# Minibinder mutations against an Acinetobacter integrase DNA-binding domain-containing protein

Target sequence: MRRTYFTEKLIPQKYQKVVVPLTDTKIKKTKADPNKIQKLSDGKGLFLMIAKNKEKFWRFSYARPYTKKRNSISFGNYPIIDLAEARQRRNEACSLLAQNIDPQVEKPRV

Starting binder, 83 residues: SLEDLPLEEARKEFIKILKDLAKKNKGDKDAVKYAKKMIKYADEMSDDDFELVLKQVKGVENFSKKEIKDLKEFMDMIMPPDQ

Here is the predicted structure of the unmutated complex.
Amino acid sequence: MRRTYFTEKLIPQKYQKVVVPLTDTKIKKTKADPNKIQKLSDGKGLFLMIAKNKEKFWRFSYARPYTKKRNSISFGNYPIIDLAEARQRRNEACSLLAQNIDPQVEKPRV
Amino acid sequence: SLEDLPLEEARKEFIKILKDLAKKNKGDKDAVKYAKKMIKYADEMSDDDFELVLKQVKGVENFSKKEIKDLKEFMDMIMPPDQ
Repeated sequence: MRRTYFTEKLIPQKYQKVVVPLTDTKIKKTKADPNKIQKLSDGKGLFLMIAKNKEKFWRFSYARPYTKKRNSISFGNYPIIDLAEARQRRNEACSLLAQNIDPQVEKPRV
Repeated sequence: SLEDLPLEEARKEFIKILKDLAKKNKGDKDAVKYAKKMIKYADEMSDDDFELVLKQVKGVENFSKKEIKDLKEFMDMIMPPDQ
């Protein structure tokens, strides 16, 4: 094979997946689909879910410290929590992860 | 309906409904597998996430096979994947 070999250290920029950051316009324009749940990624683990019932809510996906197990937590509902606030919560969670602190605050069941 | 109960009672009732559906559908291996997965999710998920689940079933009194599948899809998207 004469094609360029792909390795992590030599992957050209044109072969990397590009996540286009969200905008308020994109979020407002995306209508709920009664037949499927939609997931709009902002990158760095932040995404907006649009449920079939039109609810829009922020999720943050990450690997737990030490165990490396995938986890996902809620950052609240759009538009009460807007894009800027969701991004700030993502940045704070990423800062905690850099310190090996799990950003999920465990709440007792009531 | 589930959305009218206090949250912990709603969680227990939701799990009971899924257990009953698994018993009624024991000949359908996919339905039993889905129900068992959703029971595990409901038992493990946070109160915040379970409130999202309750919003998806608002106004639903009985779960058809389609409603079970749709709800499992929703729960899969908010819960981490299996190893």

The site on the target is a set of strands with loops around them. The strands carry nonpolar I37's neighbours F47, M49, A51 and F57, alongside polar K39, R59, S61 and R70 to S74. The loops supply I37 itself, K52, N53, Q104, E106 and R109. The starting binder meets this surface mainly through helices 3 and 4.

All structures and binding changes here are computed, and none has been checked by measurement. Every mutation is in the binder. Each mutant is built on and compared with the baseline, the best design up to that point.

## D48N + D49N + L52F

Consider D48N + D49N + L52F, which is predicted to improve binding. In helix 3, N48 gains a hydrogen bond to target E106, a partner an aspartate would tend to repel. N49 trades a salt bridge with target R59 for hydrogen bonds to R59 and the S72 backbone. Where L52 reached only target F57, the larger F52 also covers M49 and R59. The pose shifts and no mutation can take sole credit. This becomes the baseline.

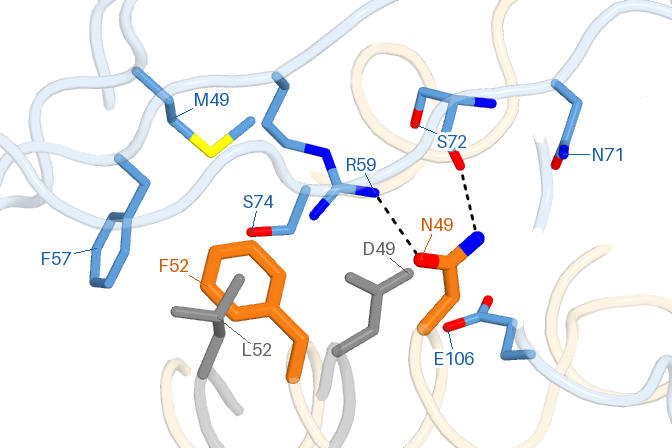
D49N and L52F near target M49, F57, R59 and S72, with old side chains gray, new ones orange and target residues blue. Each close-up shows one of several predicted models, with close polar atoms joined by dashes; the text goes by what most predictions agree on, which may be fewer bonds.

## Q56Y + K72A + I78V

The Q56Y + K72A + I78V mutant's predicted grip on the target is looser than before. In helix 3, Q56 rests against target F57, whereas Y56 only grazes it. In helix 4, the shorter V78 keeps a backbone hydrogen bond to target S72 but no longer reaches M49 or R59. Binder position 72 makes no lasting contact. Thinner packing may explain the loss, and the baseline stays.

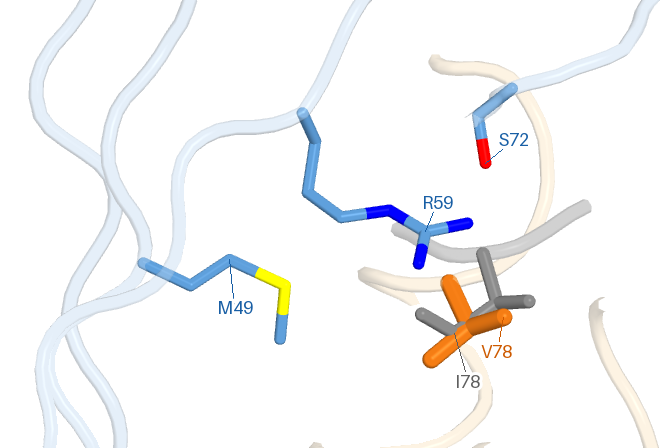
I78V beside target M49, R59 and S72.

## R11K + D43E + S46T

If R11K + D43E + S46T is made, binding is likely to be much poorer. In the baseline, R11 of helix 1 lies against target R109, D43 of helix 2 forms a salt bridge with it, and loop residue S46 skims target Q104 and E106. Although each mutation is conservative, the mutant has no reliable pose, so the cause cannot be traced. It is dropped.

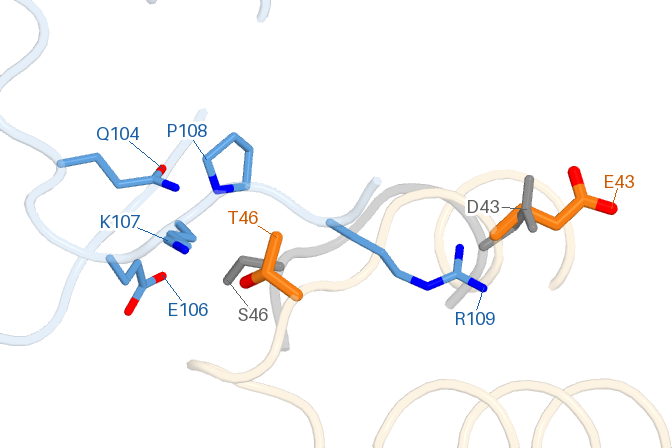
S46T and D43E laid onto the earlier pose, near target Q104, E106 and R109.

## I17L + P80D

For predicted binding, I17L + P80D is beneficial. Position 17 in helix 1 stays off the target, and loop residue D80 gives up most of the proline's packing on target R70 and N71. The gains lie elsewhere: binder S46 meets target Q104, N48 bonds to the target V105 backbone, and E51 pairs with target K107. The effect may therefore be indirect. Both mutations join the baseline.

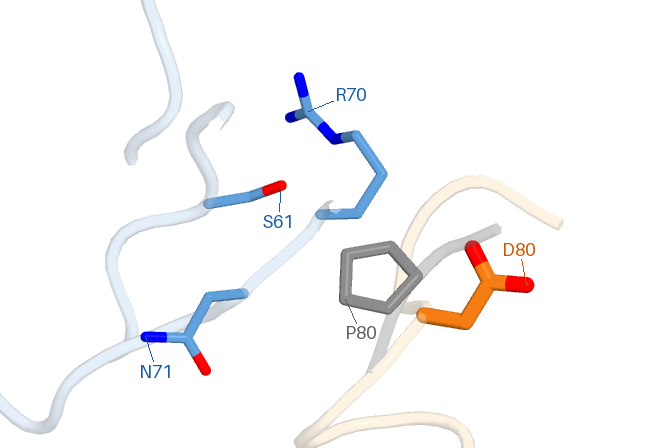
P80D near target S61, R70 and N71.

## E13I + M38I + L54M

Consider E13I + M38I + L54M, which is expected to leave binding about the same. These positions, in helices 1, 2 and 3, have no lasting target contact before or after. Binder I78 picks up packing on target R59 without evident benefit, and the baseline is unchanged.

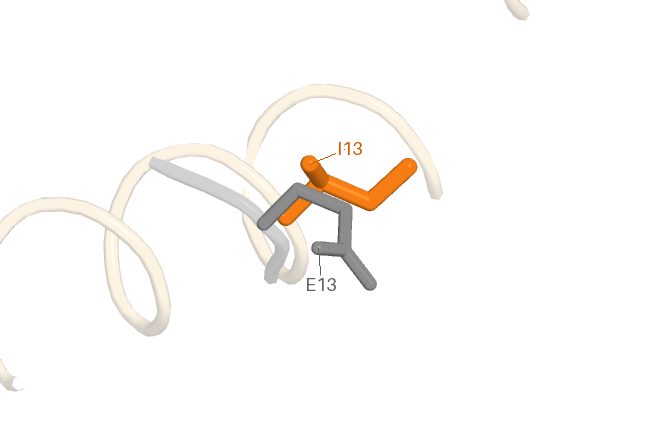
E13I, with no target residue close enough to draw.

## S46A + F74Y + M79K

The S46A + F74Y + M79K mutant's modelled grip is far looser. A46 lacks the hydroxyl that bonds to target Q104. In helix 4, Y74 keeps the phenylalanine's packing on target I37 and M49, adding A51 and a hydrogen bond to the K52 backbone. K79 brings a positive charge near target R70 but hardly touches it. Binder N48, N49 and E51 each lose polar contacts, which may outweigh the tyrosine's additions. The mutant is set aside.

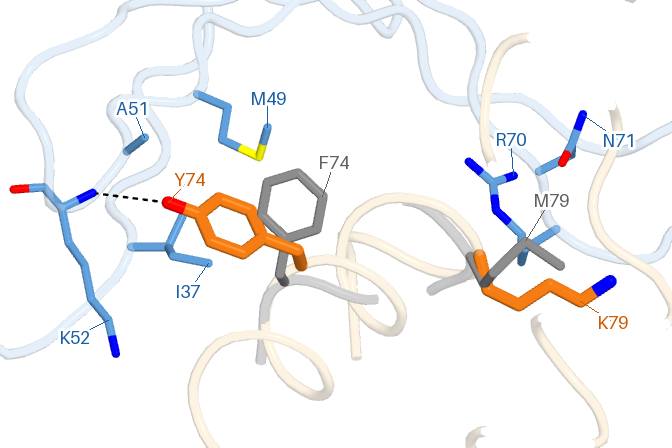
F74Y and M79K with target I37, M49, A51, K52, R70 and N71.

## D70N + F74I + P81I

With D70N + F74I + P81I, binding is likely to be much poorer. Neutral N70 in helix 4 cannot keep the salt bridge to target K52. I74 still meets target I37 and M49, though without a flat ring. In the loop after helix 4, I81 retains contact with target K39 and F47 and adds S61 and R70. Those additions apparently do not make up for the lost charge, ring or proline rigidity. The baseline stands.

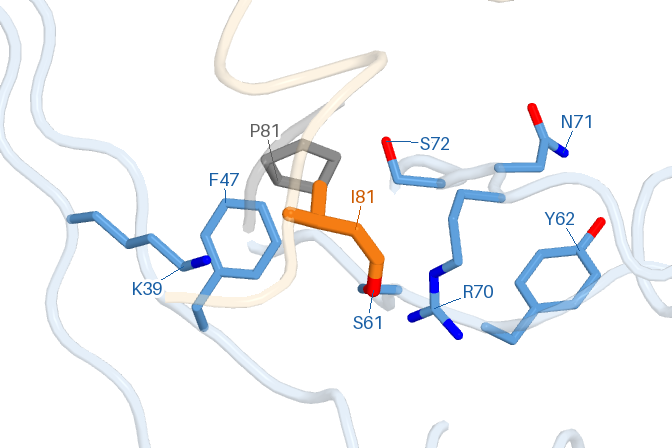
P81I among target K39, F47, S61 and R70.

## N49T + F52L

For computed binding, N49T + F52L is strongly detrimental. The shorter T49 keeps the hydrogen bond to the target S72 backbone but loses those to R59 and N71. L52 holds on to target R59 and lets go of F57. The pose shifts, suggesting that these helix 3 residues help seat the binder on the strands. Neither mutation is kept.

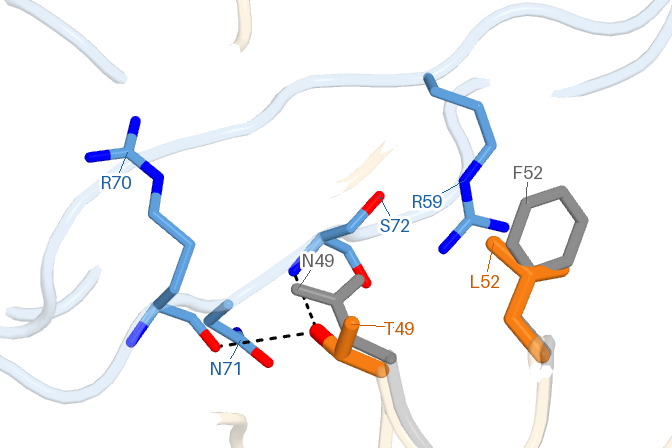
N49T and F52L near target R59, N71 and S72, with the old binder laid onto the new pose.

## L7P + Q56Y + I78V

Consider L7P + Q56Y + I78V, which the prediction says improves binding. Y56 now lies against target A51, N53 and F57, where the glutamine made only glancing contact, and binder F74 gains target F57. V78 still bonds to target S72, while P7 in helix 1 is off the interface. Q56Y + I78V fared worse with K72A on an earlier baseline, so its value seems to depend on context. All three mutations enter the baseline.

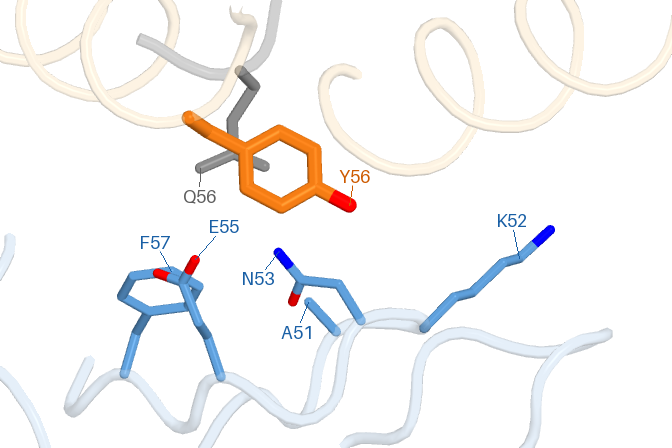
Q56Y beside target A51, N53 and F57.

## E73D + F74N

The E73D + F74N mutant's predicted hold is far looser. D73 keeps the negative charge but loses the salt bridge to target K52, probably for lack of reach. F74 covers target I37, M49 and F57, whereas small, polar N74 meets only I37. Helix 4 thus loses both a charge pair and nonpolar cover, and the mutant is discarded.

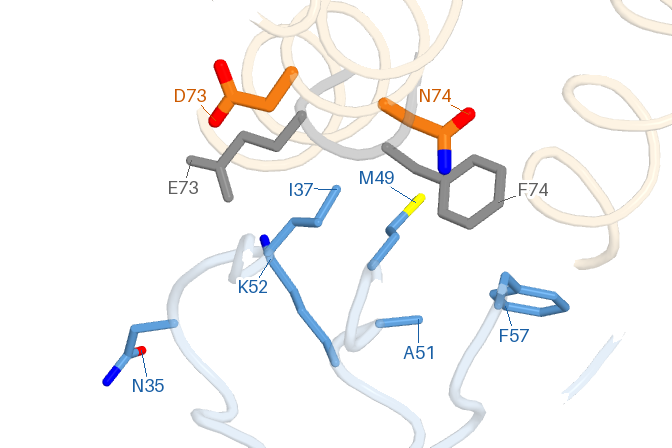
F74N and E73D near target I37, M49, K52 and F57.

## N48D + N49D + F74L

If N48D + N49D + F74L is made, binding is expected to be much poorer. No dependable pose emerges, so the new contacts are unknown. The mutations add negative charge to helix 3, where N49 bonds to target R59 and S72, and remove the ring that covers target I37, M49 and F57. Either could matter. The baseline stays.

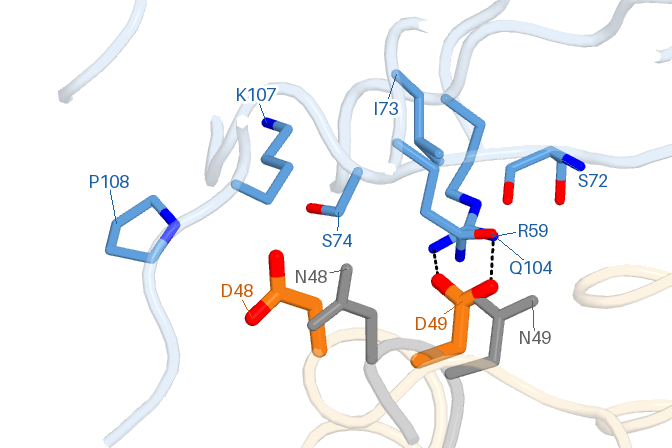
N49D and N48D with target R59, S72, S74 and Q104.

## E8K + N48I

For predicted binding, E8K + N48I is detrimental. Position 8 in helix 1 has no lasting contact here, and I48, like the asparagine, only brushes target Q104. Binder Y56 loses its packing on target N53, but the contacts offer little further explanation. The pair is not kept.

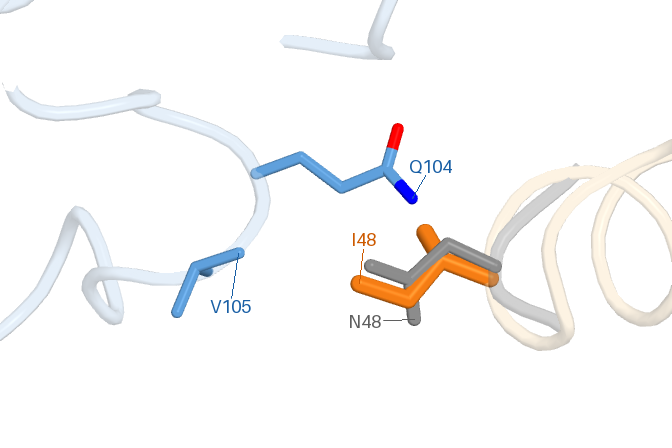
N48I near target Q104 and V105.

## F52L + E73A + D82L

Consider F52L + E73A + D82L, which is predicted to worsen binding. L52 reaches the same target residues as the phenylalanine: F57, R59 and S74. A73 loses the salt bridge to target K52, and loop residue L82 replaces salt bridges to target K39 and R70 with packing on R70. Removing acids from this basic surface is a plausible cause. The baseline is retained.

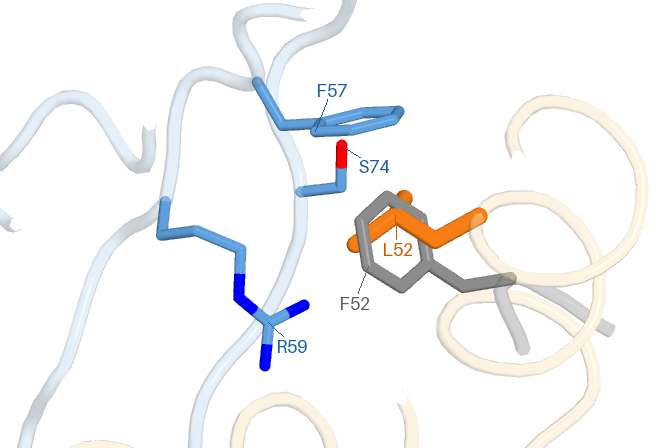
F52L against target F57, R59 and S74.

## A35L + F63K + D80Y

The A35L + F63K + D80Y mutant's computed grip is tighter. Neither position 35 in helix 2 nor loop positions 63 and 80 holds a target contact before or after. Binder F74 gains target A51, while binder M77 loses target F47. These small changes do not clearly explain the gain, which may come through the binder's own fold. This becomes the baseline.

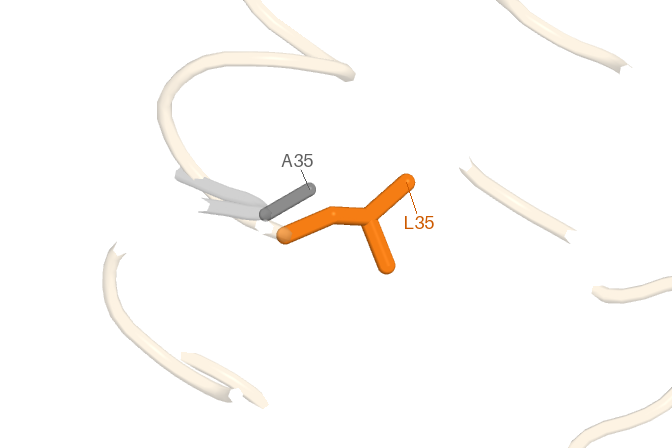
A35L, with no target residue near enough to show.

## M38I + L54M + K72A

With M38I + L54M + K72A, binding is likely to be comparable. All three positions remain off the interface, and a new hydrogen bond from binder N48 to the target V105 backbone brings no clear advantage. The result suggests that K72A is not harmful in every setting. The baseline does not change.

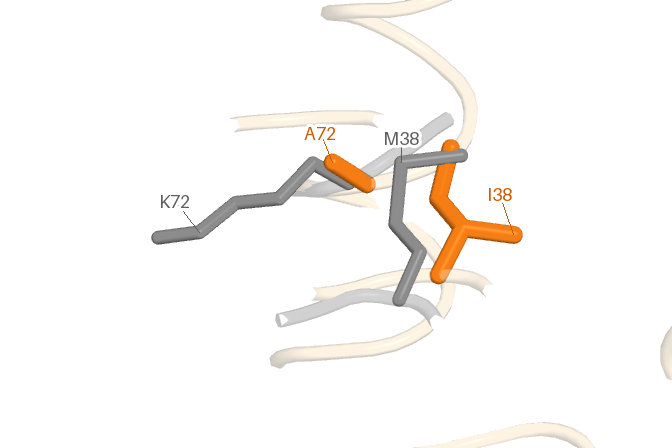
M38I and K72A, with no target residue within drawing range.

## S46G + N48D + N49D

For modelled binding, S46G + N48D + N49D is strongly detrimental. G46 loses the serine's light contact with the target. D48 gains a hydrogen bond to target Q104, and D49 forms a salt bridge with target R59 but gives up the S72 backbone. Binder F52, F74 and M77 all lose some packing. An amide can donate a hydrogen bond and a carboxylate cannot, which may matter more at position 49 than charge pairing. The mutant is dropped.

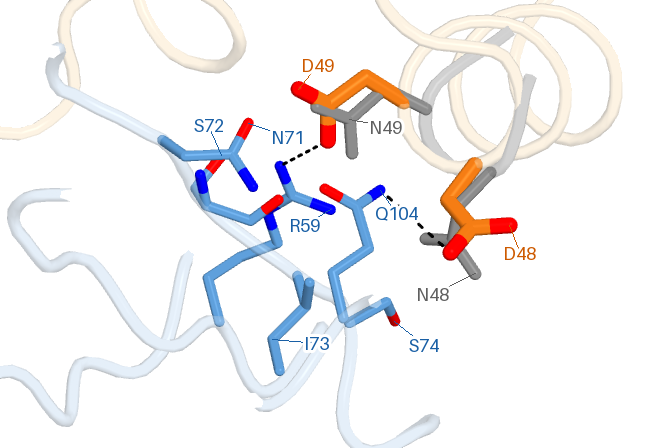
N49D and N48D near target R59, S72 and Q104.

## K66Y + P81L

Consider K66Y + P81L, which is expected to worsen binding greatly. In the baseline, K66 of helix 4 only skims target P34, while P81 sits on target F47 and bonds through its backbone to K39. The mutant cannot be placed with confidence. Loss of the proline's rigidity is one possible reason, though the tyrosine may also contribute. Neither is kept.

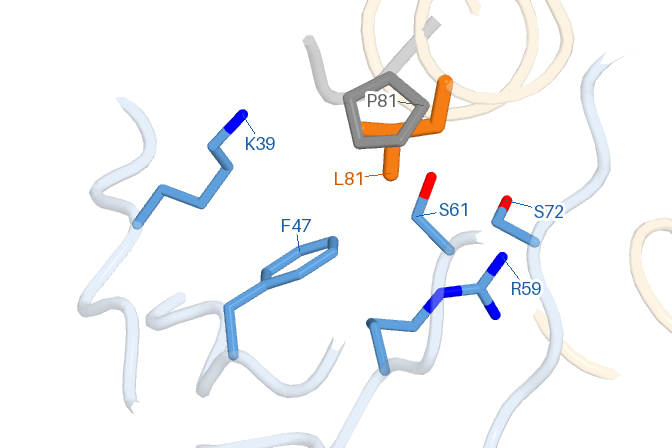
P81L near target K39, F47 and S61.

## D47F + F52Y + F74L

The D47F + F52Y + F74L mutant's predicted grip is far looser. In helix 3, F47 exchanges a salt bridge with target R109 for packing on K107. Y52 keeps target S74 but loses F57 and R59. L74 only grazes target I37 and M49 and leaves A51 and F57. Much of the central packing is gone, a likely source of the loss. The baseline stays.

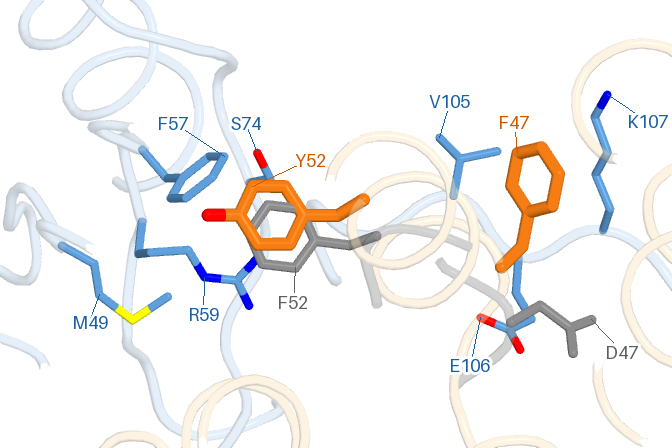
F52Y and D47F with target F57, R59, S74 and K107.

## D47N + P81S

If D47N + P81S is made, binding is likely to be much poorer. N47 removes a like-charge approach to target E106 but also the salt bridge to R109. S81 keeps the proline's contacts with target K39 and F47. The lost charge pair, a more flexible loop, or both may be responsible. The mutant is not carried forward.

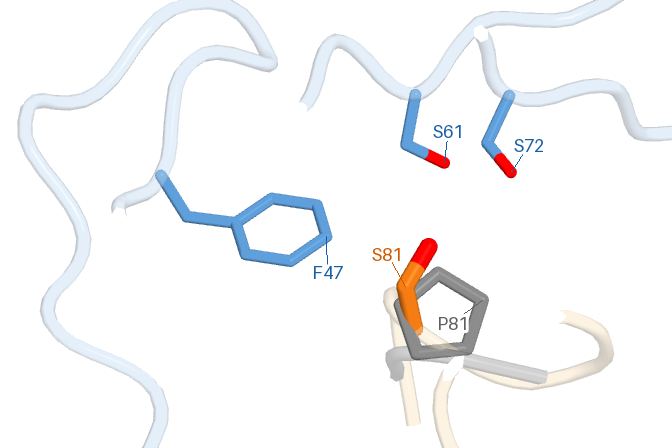
P81S near target F47, S61 and S72.

## Final design

The best design overall is the A35L + F63K + D80Y mutant. Relative to the start it carries L7P + I17L + A35L + D48N + D49N + L52F + Q56Y + F63K + I78V + P80Y. Its predicted binding is far better, and its interface is modelled with confidence.

Final sequence: SLEDLPPEEARKEFIKLLKDLAKKNKGDKDAVKYLKKMIKYADEMSDNNFEFVLKYVKGVENKSKKEIKDLKEFMDMVMYPDQ

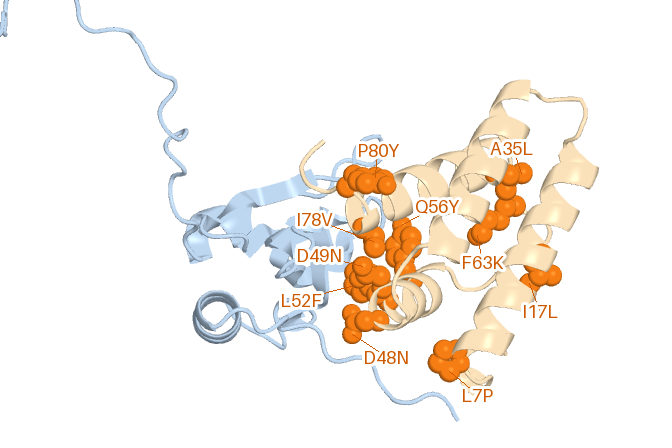
The whole final complex, with the target pale blue, the binder pale orange and side chains that differ from the start as orange spheres.

## What this target wants

Because the mutations come in groups, preferences at single positions are inferences.

The predictions favor aromatic cover over the target's strands. Binder F52 lies on target F57, R59 and S74, binder Y56 on target A51 and F57, and binder F74 on target I37, M49, A51 and F57. Binder M77 extends this patch to target K39. Every mutant replacing F52 or F74 fares worse, even with tyrosine.

At the edges, they favor a neutral amide at binder 49 for target R59 and the S72 backbone, and acids facing basic residues: binder D70 and E73 for target K52, D82 for target K39 and R70, and D47 and E8 for target R109. Binder V78 bonds through its backbone to target S72, and P81 seats the end loop on target F47.

The predictions argue against returning to aspartates at binder 48 and 49, neutralizing the acids at 47, 70, 73 and 82, shortening E73, or replacing S46 or P81. An added contact does not by itself signal better predicted binding, and mutations away from the interface can accompany either a gain or no change.